User: The target is a CRISPR-associated protein from Saprospirales.

Target sequence: MLLNLTNHPSPRWSDKQLAAANDQFGGVQDLPFPNIPSGATTEEVDALAEEYLQKVTEAAPAAVLLQGEFTFVYALTARLQAQGVAVVVGTSERNVEERDGKKIVQFDFVQFRAYPSTSKQKAST

Starting nanobody, numbered sequentially along the chain: QLQLVESGGGLVQAGGSMRLSCAASRNSIVYLMGWHRQAPGKQRELVAKILLDRIHYADSVKGRFTISRDNTKNTVYLQMNSLKVEDTAVYYCAAWLPGSIQAYWGQGTQVTVSS

Predicted starting complex, target first:
């Protein structure tokens, strides 16, 4: 399954996004994104990322959908990738339609995109 | 590319047992393996998954099904006991490699539980 670590709960996803999670990852499970206090230190964010690494490990996901506060996302992504866990974001396309003189803005899911790996792969034969 | 080969499906009476197996076609390190099923008119759902020594079951199969893995052969097994008509589905093996979002799915094997 895809572990949804965002503030967008999966029951509210489009059918397209749910189908993609099912096809690529065998389903979706929600893990609520933590509150990151604006006054938190780097050390406190790192400690929270370590706590959430354990939560993710317990869930045994195929990948983690991780979007939210930048410093926590960075710290947790680094830890997950070091353990060989794929980390993704959901991409969307902004579509604007005009109806009855009004602009209708819609965000359509496109794909799950992997965070680039920061781990170095040695050249091998 | 990883290929998954499933075996062991078929027809069984309610209360019976069946064992499924799924082998990876090559010696790749597999991160996560598991079983999913799709009943007619329903979405595909998780049955069981295994990552190292961490095992997860769907609530509907707990205590009746047992997943196991032979890491030396990249093979996963599903022992299904106390089968119910509701377990009738196509069973798919699934695998993910480390750091990859590419899913590998088997072709599926039919399990039919008759009353």
């Amino acid at each position: 399954m895809l572990l949804n670590l965002t503030n967008h709960p999966s029951p509210r996803w489009s059918d397209k996004q749910l189908a993609a999670a099912n096809d690529q990852f065998g389903g979706v499970q929600d893990l609520p994104f933590p509150n990151i206090p604006s006054g938190a230190t780097t050390e406190e964010v790192d400690a929270l990322a370590e706590e959430y690494l354990q939560k993710v490990t317990e869930a045994a996901p195929a990948a983690v959908l991780l979007q939210g506060e930048f410093t926590f996302v960075y710290a947790l992504t680094a830890r997950l990738q070091a353990q060989g866990v794929a980390v993704v974001v959901g991409t969307s396309e902004r579509n604007v339609e005009e109806r009855d003189g009004k602009k209708i803005v819609q965000f359509d899911f496109v794909q799950f995109r992997a965070y680039p790996s920061t781990s170095k792969q040695k050249a091998s034969t | 590319q990883l290929q998954l080969v499933e075996s062991g499906g078929g027809l069984v009476q309610a209360g019976g047992s069946m064992r499924l197996s799924c082998a990876a076609s090559r010696n790749s390190i597999v991160y996560l393996m598991g079983w999913h099923r799709q009943a007619p008119g329903k979405q595909r759902e998780l049955v069981a998954k295994i990552l190292l020594d961490r095992i997860h079951y769907a609530d509907s199969v707990k205590g009746r099904f047992t997943i196991s893995r032979d890491n030396t052969k990249n093979t996963v097994y599903l022992q299904m006991n106390s089968l119910k008509v509701e377990d009738t589905a196509v069973y798919y093996c699934a695998a993910w490699l480390p750091g990859s979002i590419q899913a590998y799915w088997g072709q599926g094997t039919q399990v039919t539980v008759s009353s």

Expert: All structures and binding effects here are computed by a prediction model, and none is measured in a laboratory.

User: What happens on mutating the binder's tryptophan 96 to phenylalanine?

Expert: The mutant ranks far worse. In CDR3, Trp96 hydrogen-bonds to the backbone of target Gln24 and rests against target Phe25 and Ala62. Phenylalanine is smaller and has no side-chain donor, and with it the model finds no reliable binding arrangement. The starting design remains the parent.

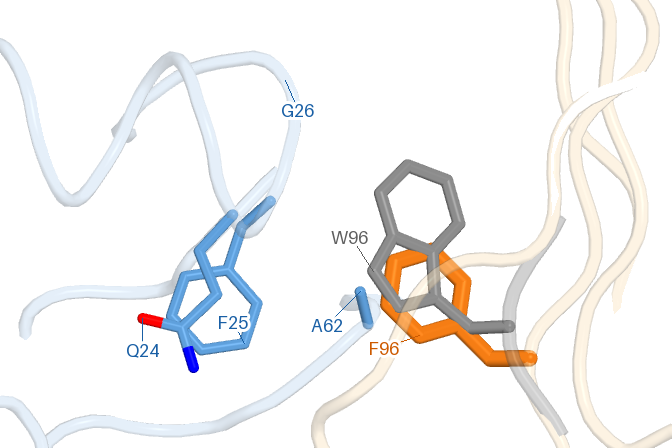
Tryptophan 96 to phenylalanine, with the old side chain gray, the new one orange, and target Gln24, Phe25, Gly26 and Ala62 blue. In every panel, a dashed line is a polar contact in that particular model; the discussion ignores those that don't recur across predictions.

User: What about isoleucine 29 to aspartate together with leucine 52 to arginine?

Expert: This pair outperforms the parent in silico and is carried forward. Position 29, in CDR1, has no stable target contact before or after. In CDR2, Arg52 grazes target Gln83, where leucine made no lasting contact, and nearby binder Arg54 gains a salt bridge to target Glu58. That charge pairing may contribute, but neither mutation can be credited alone.

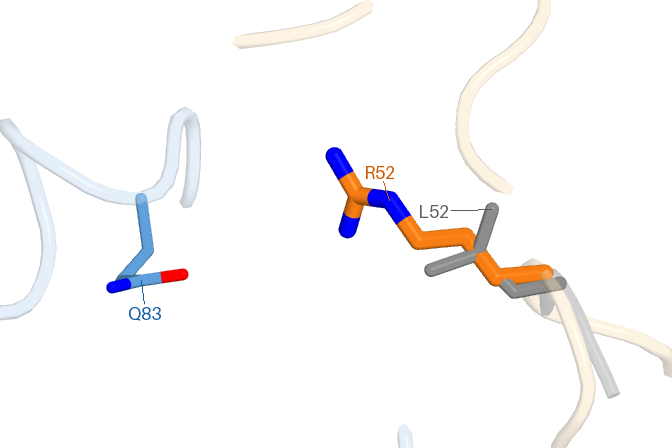
Leucine 52 to arginine, shown with target Gln83.

User: And glycine 99 to glutamate with alanine 103 to leucine?

Expert: Computed binding goes down sharply, so the parent stays. In its CDR3, Gly99 forms a backbone-to-backbone hydrogen bond with target Gly84, and Ala103 lies against target Gln24. The mutant cannot be placed with confidence. Either the new charge or the extra bulk beside the target helix could be responsible.

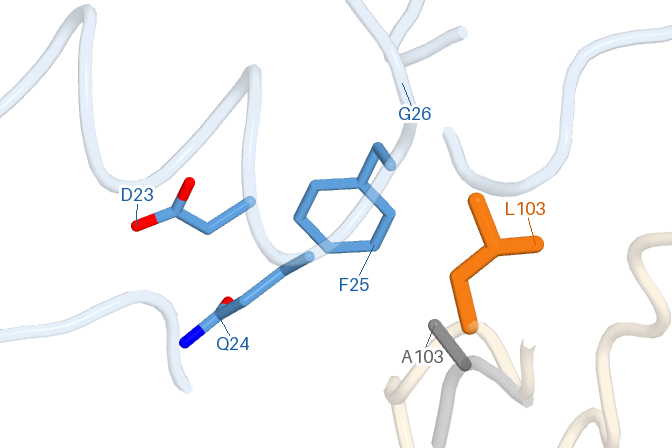
Alanine 103 to leucine, shown with target Asp23, Gln24, Phe25 and Gly26.

User: How does serine 100 to arginine fare?

Expert: It is predicted to impair binding and is dropped. Ser100, in CDR3, brushes target Ala62 and Ala86, while arginine keeps only the faint contact with Ala86. A long, charged side chain probably suits these small nonpolar neighbors poorly.

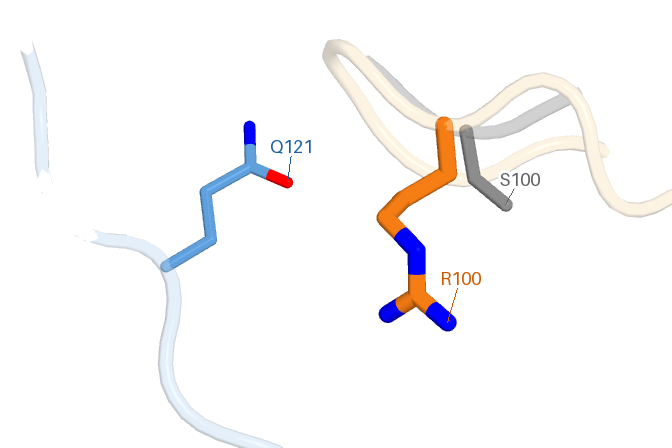
Serine 100 to arginine, shown with target Gln121.

User: What do histidine 56 to threonine and tryptophan 96 to arginine do together?

Expert: Predicted affinity is far lower than the parent's, and no dependable complex emerges. In the parent, CDR2's His56 hydrogen-bonds to the backbone of target Glu58 and leans on target Ala59, while Trp96 covers target Phe25 and Ala62. Putting a charge on that nonpolar patch is plausibly costly, though losing the histidine may matter too.

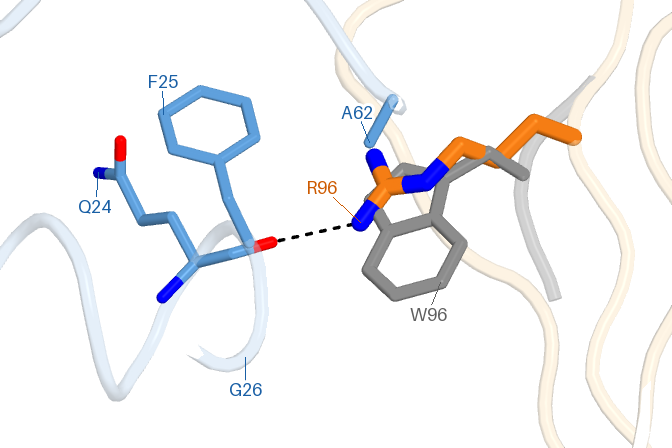
Tryptophan 96 to arginine, shown with target Gln24, Phe25, Gly26 and Ala62.

User: What about glycine 99 to leucine?

Expert: Computed binding goes up, and this mutant becomes the parent. Leu99 keeps the backbone hydrogen bond to target Gly84 and adds packing against target Gln81 and Gly84. The likely benefit is that its nonpolar side chain covers surface that glycine leaves bare, without disrupting the backbone pairing.

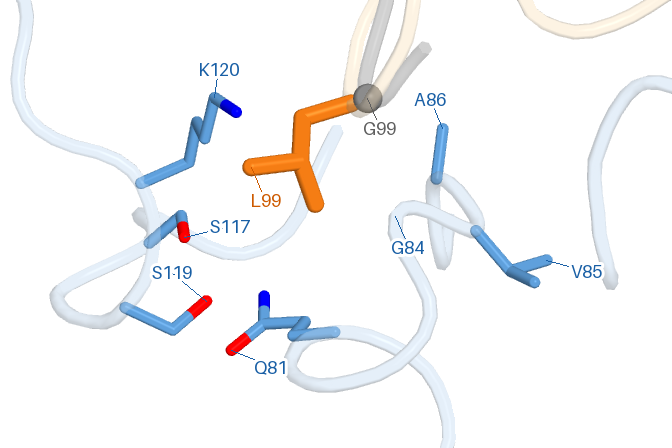
Glycine 99 to leucine, shown with target Gln81, Gly84, Val85 and Ala86.

User: Suppose tryptophan 96 to phenylalanine comes with proline 98 to arginine?

Expert: That mutant ranks worse and is set aside. Phe96 still sits against target Phe25 and Ala62 but lacks the hydrogen bond to target Gln24. In CDR3, Pro98 only skims target Gly84, whereas Arg98 presses against it and hydrogen-bonds to the backbone of target Gln83. Elsewhere, binder Tyr31 loses its bond to target Pro61, and binder Ala103 its packing against target Gln24. The arginine's contacts apparently fail to offset these losses.

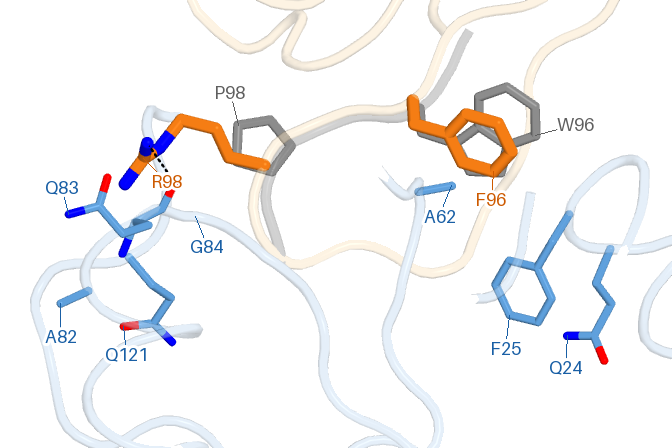
Tryptophan 96 to phenylalanine and proline 98 to arginine, shown with target Gln24, Phe25, Ala62, Gln83 and Gly84.

User: And tryptophan 96 to tyrosine?

Expert: It underperforms the parent in silico by a wide margin. Like tryptophan, tyrosine hydrogen-bonds to the backbone of target Gln24 and contacts target Phe25 and Ala62, although binder Ala103 no longer rests on Gln24. These contacts do not explain so large a drop. An aromatic ring with a donor seems insufficient, so tryptophan's particular shape may matter.

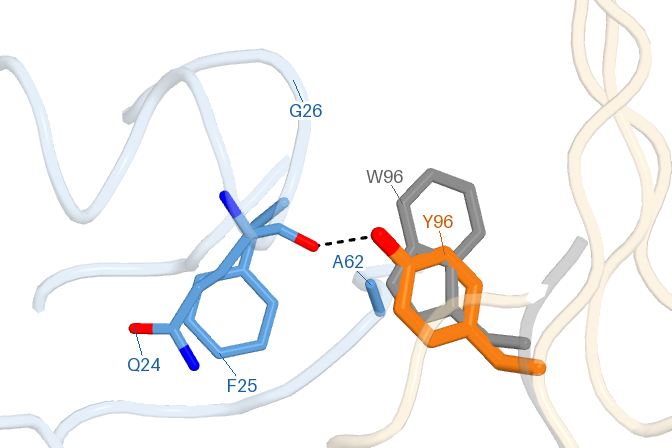
Tryptophan 96 to tyrosine, shown with target Gln24, Phe25, Gly26 and Ala62.

User: What comes of arginine 52 to threonine with leucine 99 to histidine?

Expert: Predicted affinity is lower, and the parent stands. Thr52 gives up the light touch on target Gln83. His99 retains the backbone bond and packing with target Gly84 but loses leucine's contact with target Gln81. A flat, polar ring may fit there less well, though the two mutations' effects cannot be separated.

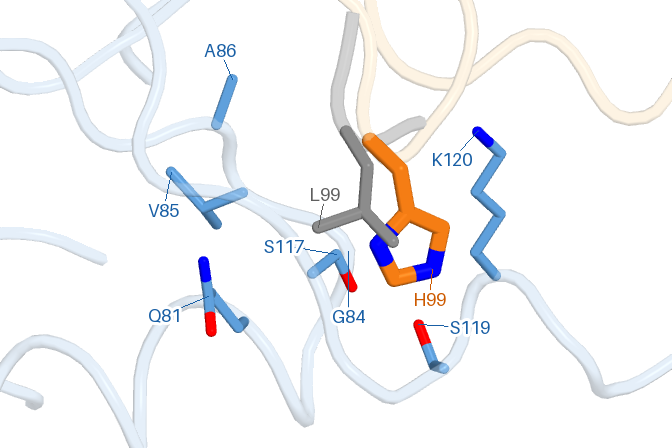
Leucine 99 to histidine, shown with target Gln81, Gly84, Val85 and Ala86.

User: How about proline 98 to histidine?

Expert: The mutant ranks about the same, so proline stays. Histidine turns a glancing contact with target Gly84 into firmer packing, and binder Asp29 now meets target Ala123. These added contacts bring no evident predicted benefit.

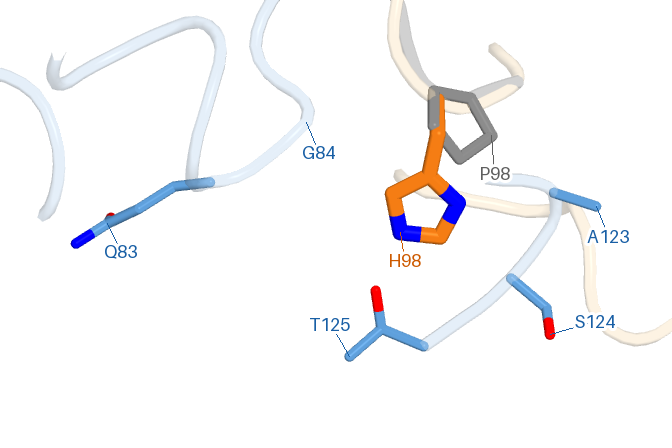
Proline 98 to histidine, shown with target Gln83, Gly84 and Ala123.

User: What does serine 100 to alanine do?

Expert: It is predicted to improve binding and joins the parent. Ala100 makes only light contact, with target Phe25 as well as the Ala62 and Ala86 that serine brushes. The larger changes are further along CDR3. The backbone of binder Ile101 gains a hydrogen bond to target Gln24, and that isoleucine also settles against target Val88. Binder Ala103 trades its packing against Gln24 for a backbone-to-backbone bond. Removing a hydroxyl from nonpolar surroundings may let the loop seat more closely.

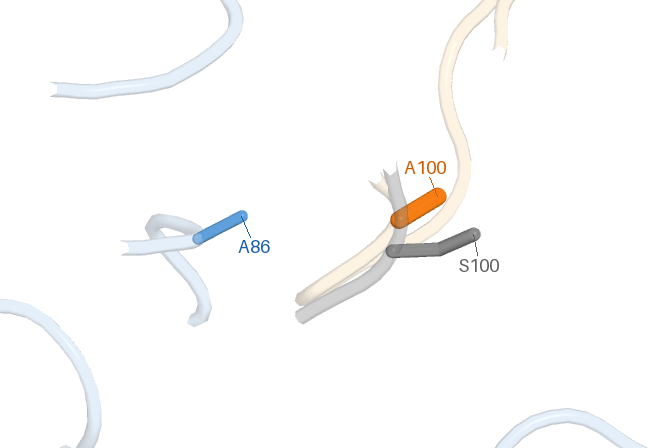
Serine 100 to alanine, shown with target Ala86.

User: And tyrosine 31 to tryptophan?

Expert: Computed binding is essentially unchanged, and the parent keeps tyrosine. In CDR1, Tyr31 hydrogen-bonds to the backbone of target Pro61 and lies against target Val85. Tryptophan loses the bond but spreads across target Ala62, Gly84 and Val85, so broader packing may roughly compensate.

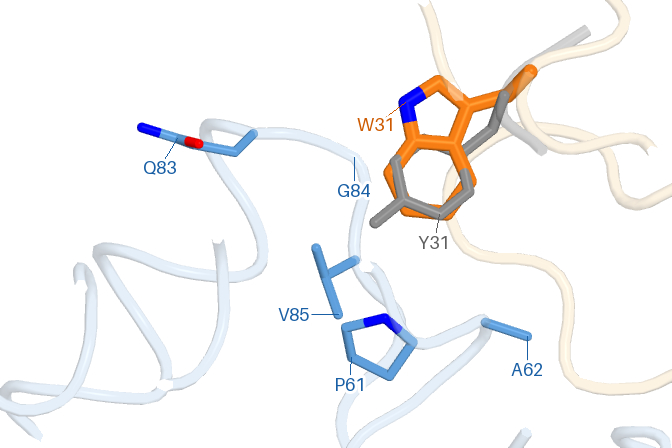
Tyrosine 31 to tryptophan, shown with target Pro61, Ala62, Gly84 and Val85.

User: What about arginine 52 to lysine with alanine 103 to serine?

Expert: The pair ranks far worse than the parent and yields no trustworthy placement. In the parent, Arg52 just reaches target Gln83, and Ala103 pairs its backbone with that of target Gln24. Lysine keeps the charge and serine could in principle keep the backbone bond, so the contacts leave this result unexplained.

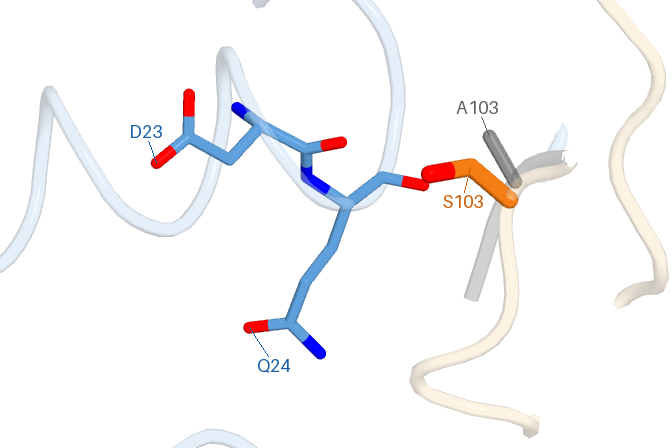
Alanine 103 to serine, with the mutant laid onto the parent's pose beside target Asp23 and Gln24.

User: How does leucine 51 to isoleucine compare?

Expert: Predicted affinity is much lower, so leucine stays. Either side chain at this CDR2 position contacts target Ala60. With isoleucine, binder His56 also reaches Ala60, but binder Lys49 loses its hydrogen bond to the backbone of target Ala59, and binder Ala103 its bond to target Gln24. Branching closer to the backbone may shift how the whole binder sits.

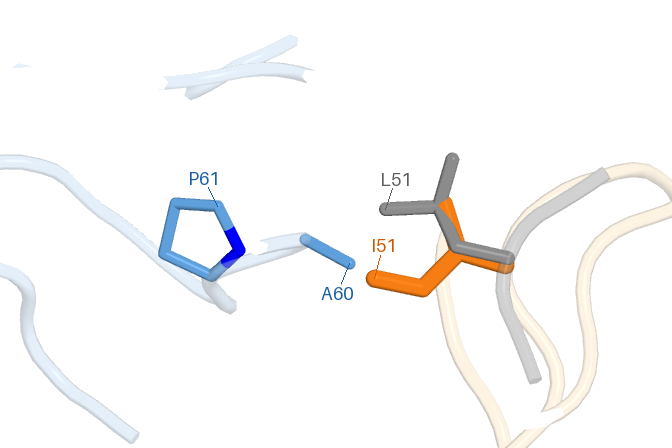
Leucine 51 to isoleucine, shown with target Ala60 and Pro61.

User: And leucine 51 to phenylalanine with arginine 52 to asparagine?

Expert: This mutant heavily underperforms the parent in silico. Phe51 still meets target Ala60, while Asn52 loses the marginal contact with target Gln83. So small a difference hardly accounts for the drop. A strict shape requirement at position 51 would agree with the isoleucine result, but this pair does not isolate it.

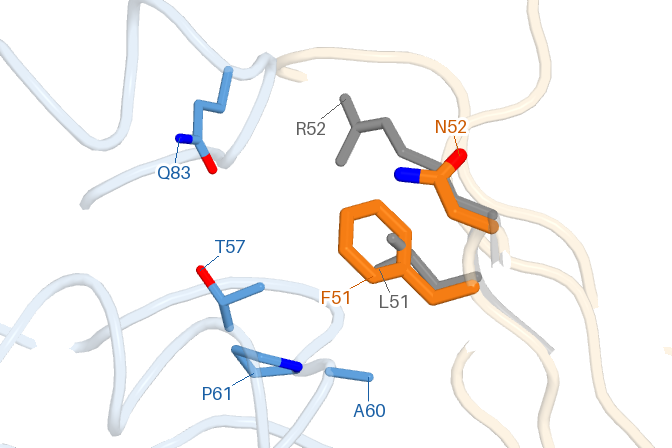
Leucine 51 to phenylalanine and arginine 52 to asparagine, shown with target Thr57, Ala60, Pro61 and Gln83.

User: What happens with lysine 49 to isoleucine and leucine 99 to isoleucine?

Expert: Computed binding goes down steeply, with no convincing complex, and neither mutation is kept. In the parent, CDR2's Lys49 hydrogen-bonds to the backbones of target Ala59 and Ala60. Binder Leu99 bonds to target Gly84 through its backbone and nestles against target Gln81, Gly84 and Gln121. Isoleucine cannot replace lysine's amino group, which is a plausible cause, but altered branching at position 99 could also contribute.

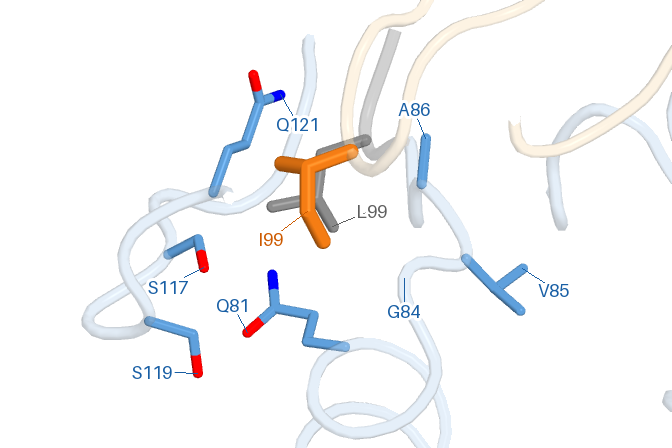
Leucine 99 to isoleucine, shown with target Gln81, Gly84 and Gln121.

User: Which design ranks best overall, and what does this target want from a binder?

Expert: The best combines isoleucine 29 to aspartate, leucine 52 to arginine, glycine 99 to leucine and serine 100 to alanine. It ranks far better than the start, and its interface is predicted with confidence.

Its sequence: QLQLVESGGGLVQAGGSMRLSCAASRNSDVYLMGWHRQAPGKQRELVAKILRDRIHYADSVKGRFTISRDNTKNTVYLQMNSLKVEDTAVYYCAAWLPLAIQAYWGQGTQVTVSS

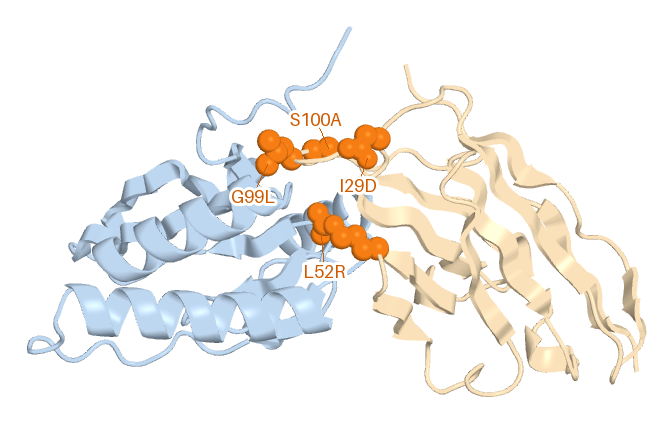
The whole final complex, with the target pale blue, the binder pale orange and the side chains that differ from the start as orange spheres.

The predictions favor a binder that hydrogen-bonds to exposed target backbone while covering the nonpolar surface beside it. Around target Gln24, Phe25 and Ala62, that means tryptophan at binder position 96, supported by backbone bonds from binder Ile101 and Ala103. Framework Trp105 adds a bond to the backbone of target Asp23.

Along target Ala59 to Pro61, they favor the binder's Lys49 as a donor, leucine at 51 and a large aromatic at 31, where tyrosine and tryptophan rank alike. Near target Gln81 and Gly84 they prefer leucine at binder position 99, followed by a small, nonpolar alanine at 100. Binder Asp29 and Arg52 are supported only as a pair.

They disfavor replacing binder Trp96, even with another aromatic, changing the branching at position 51, or putting arginine at 100. Mutants that alter binder Lys49 or Ala103 also rank far worse, though always alongside a second mutation.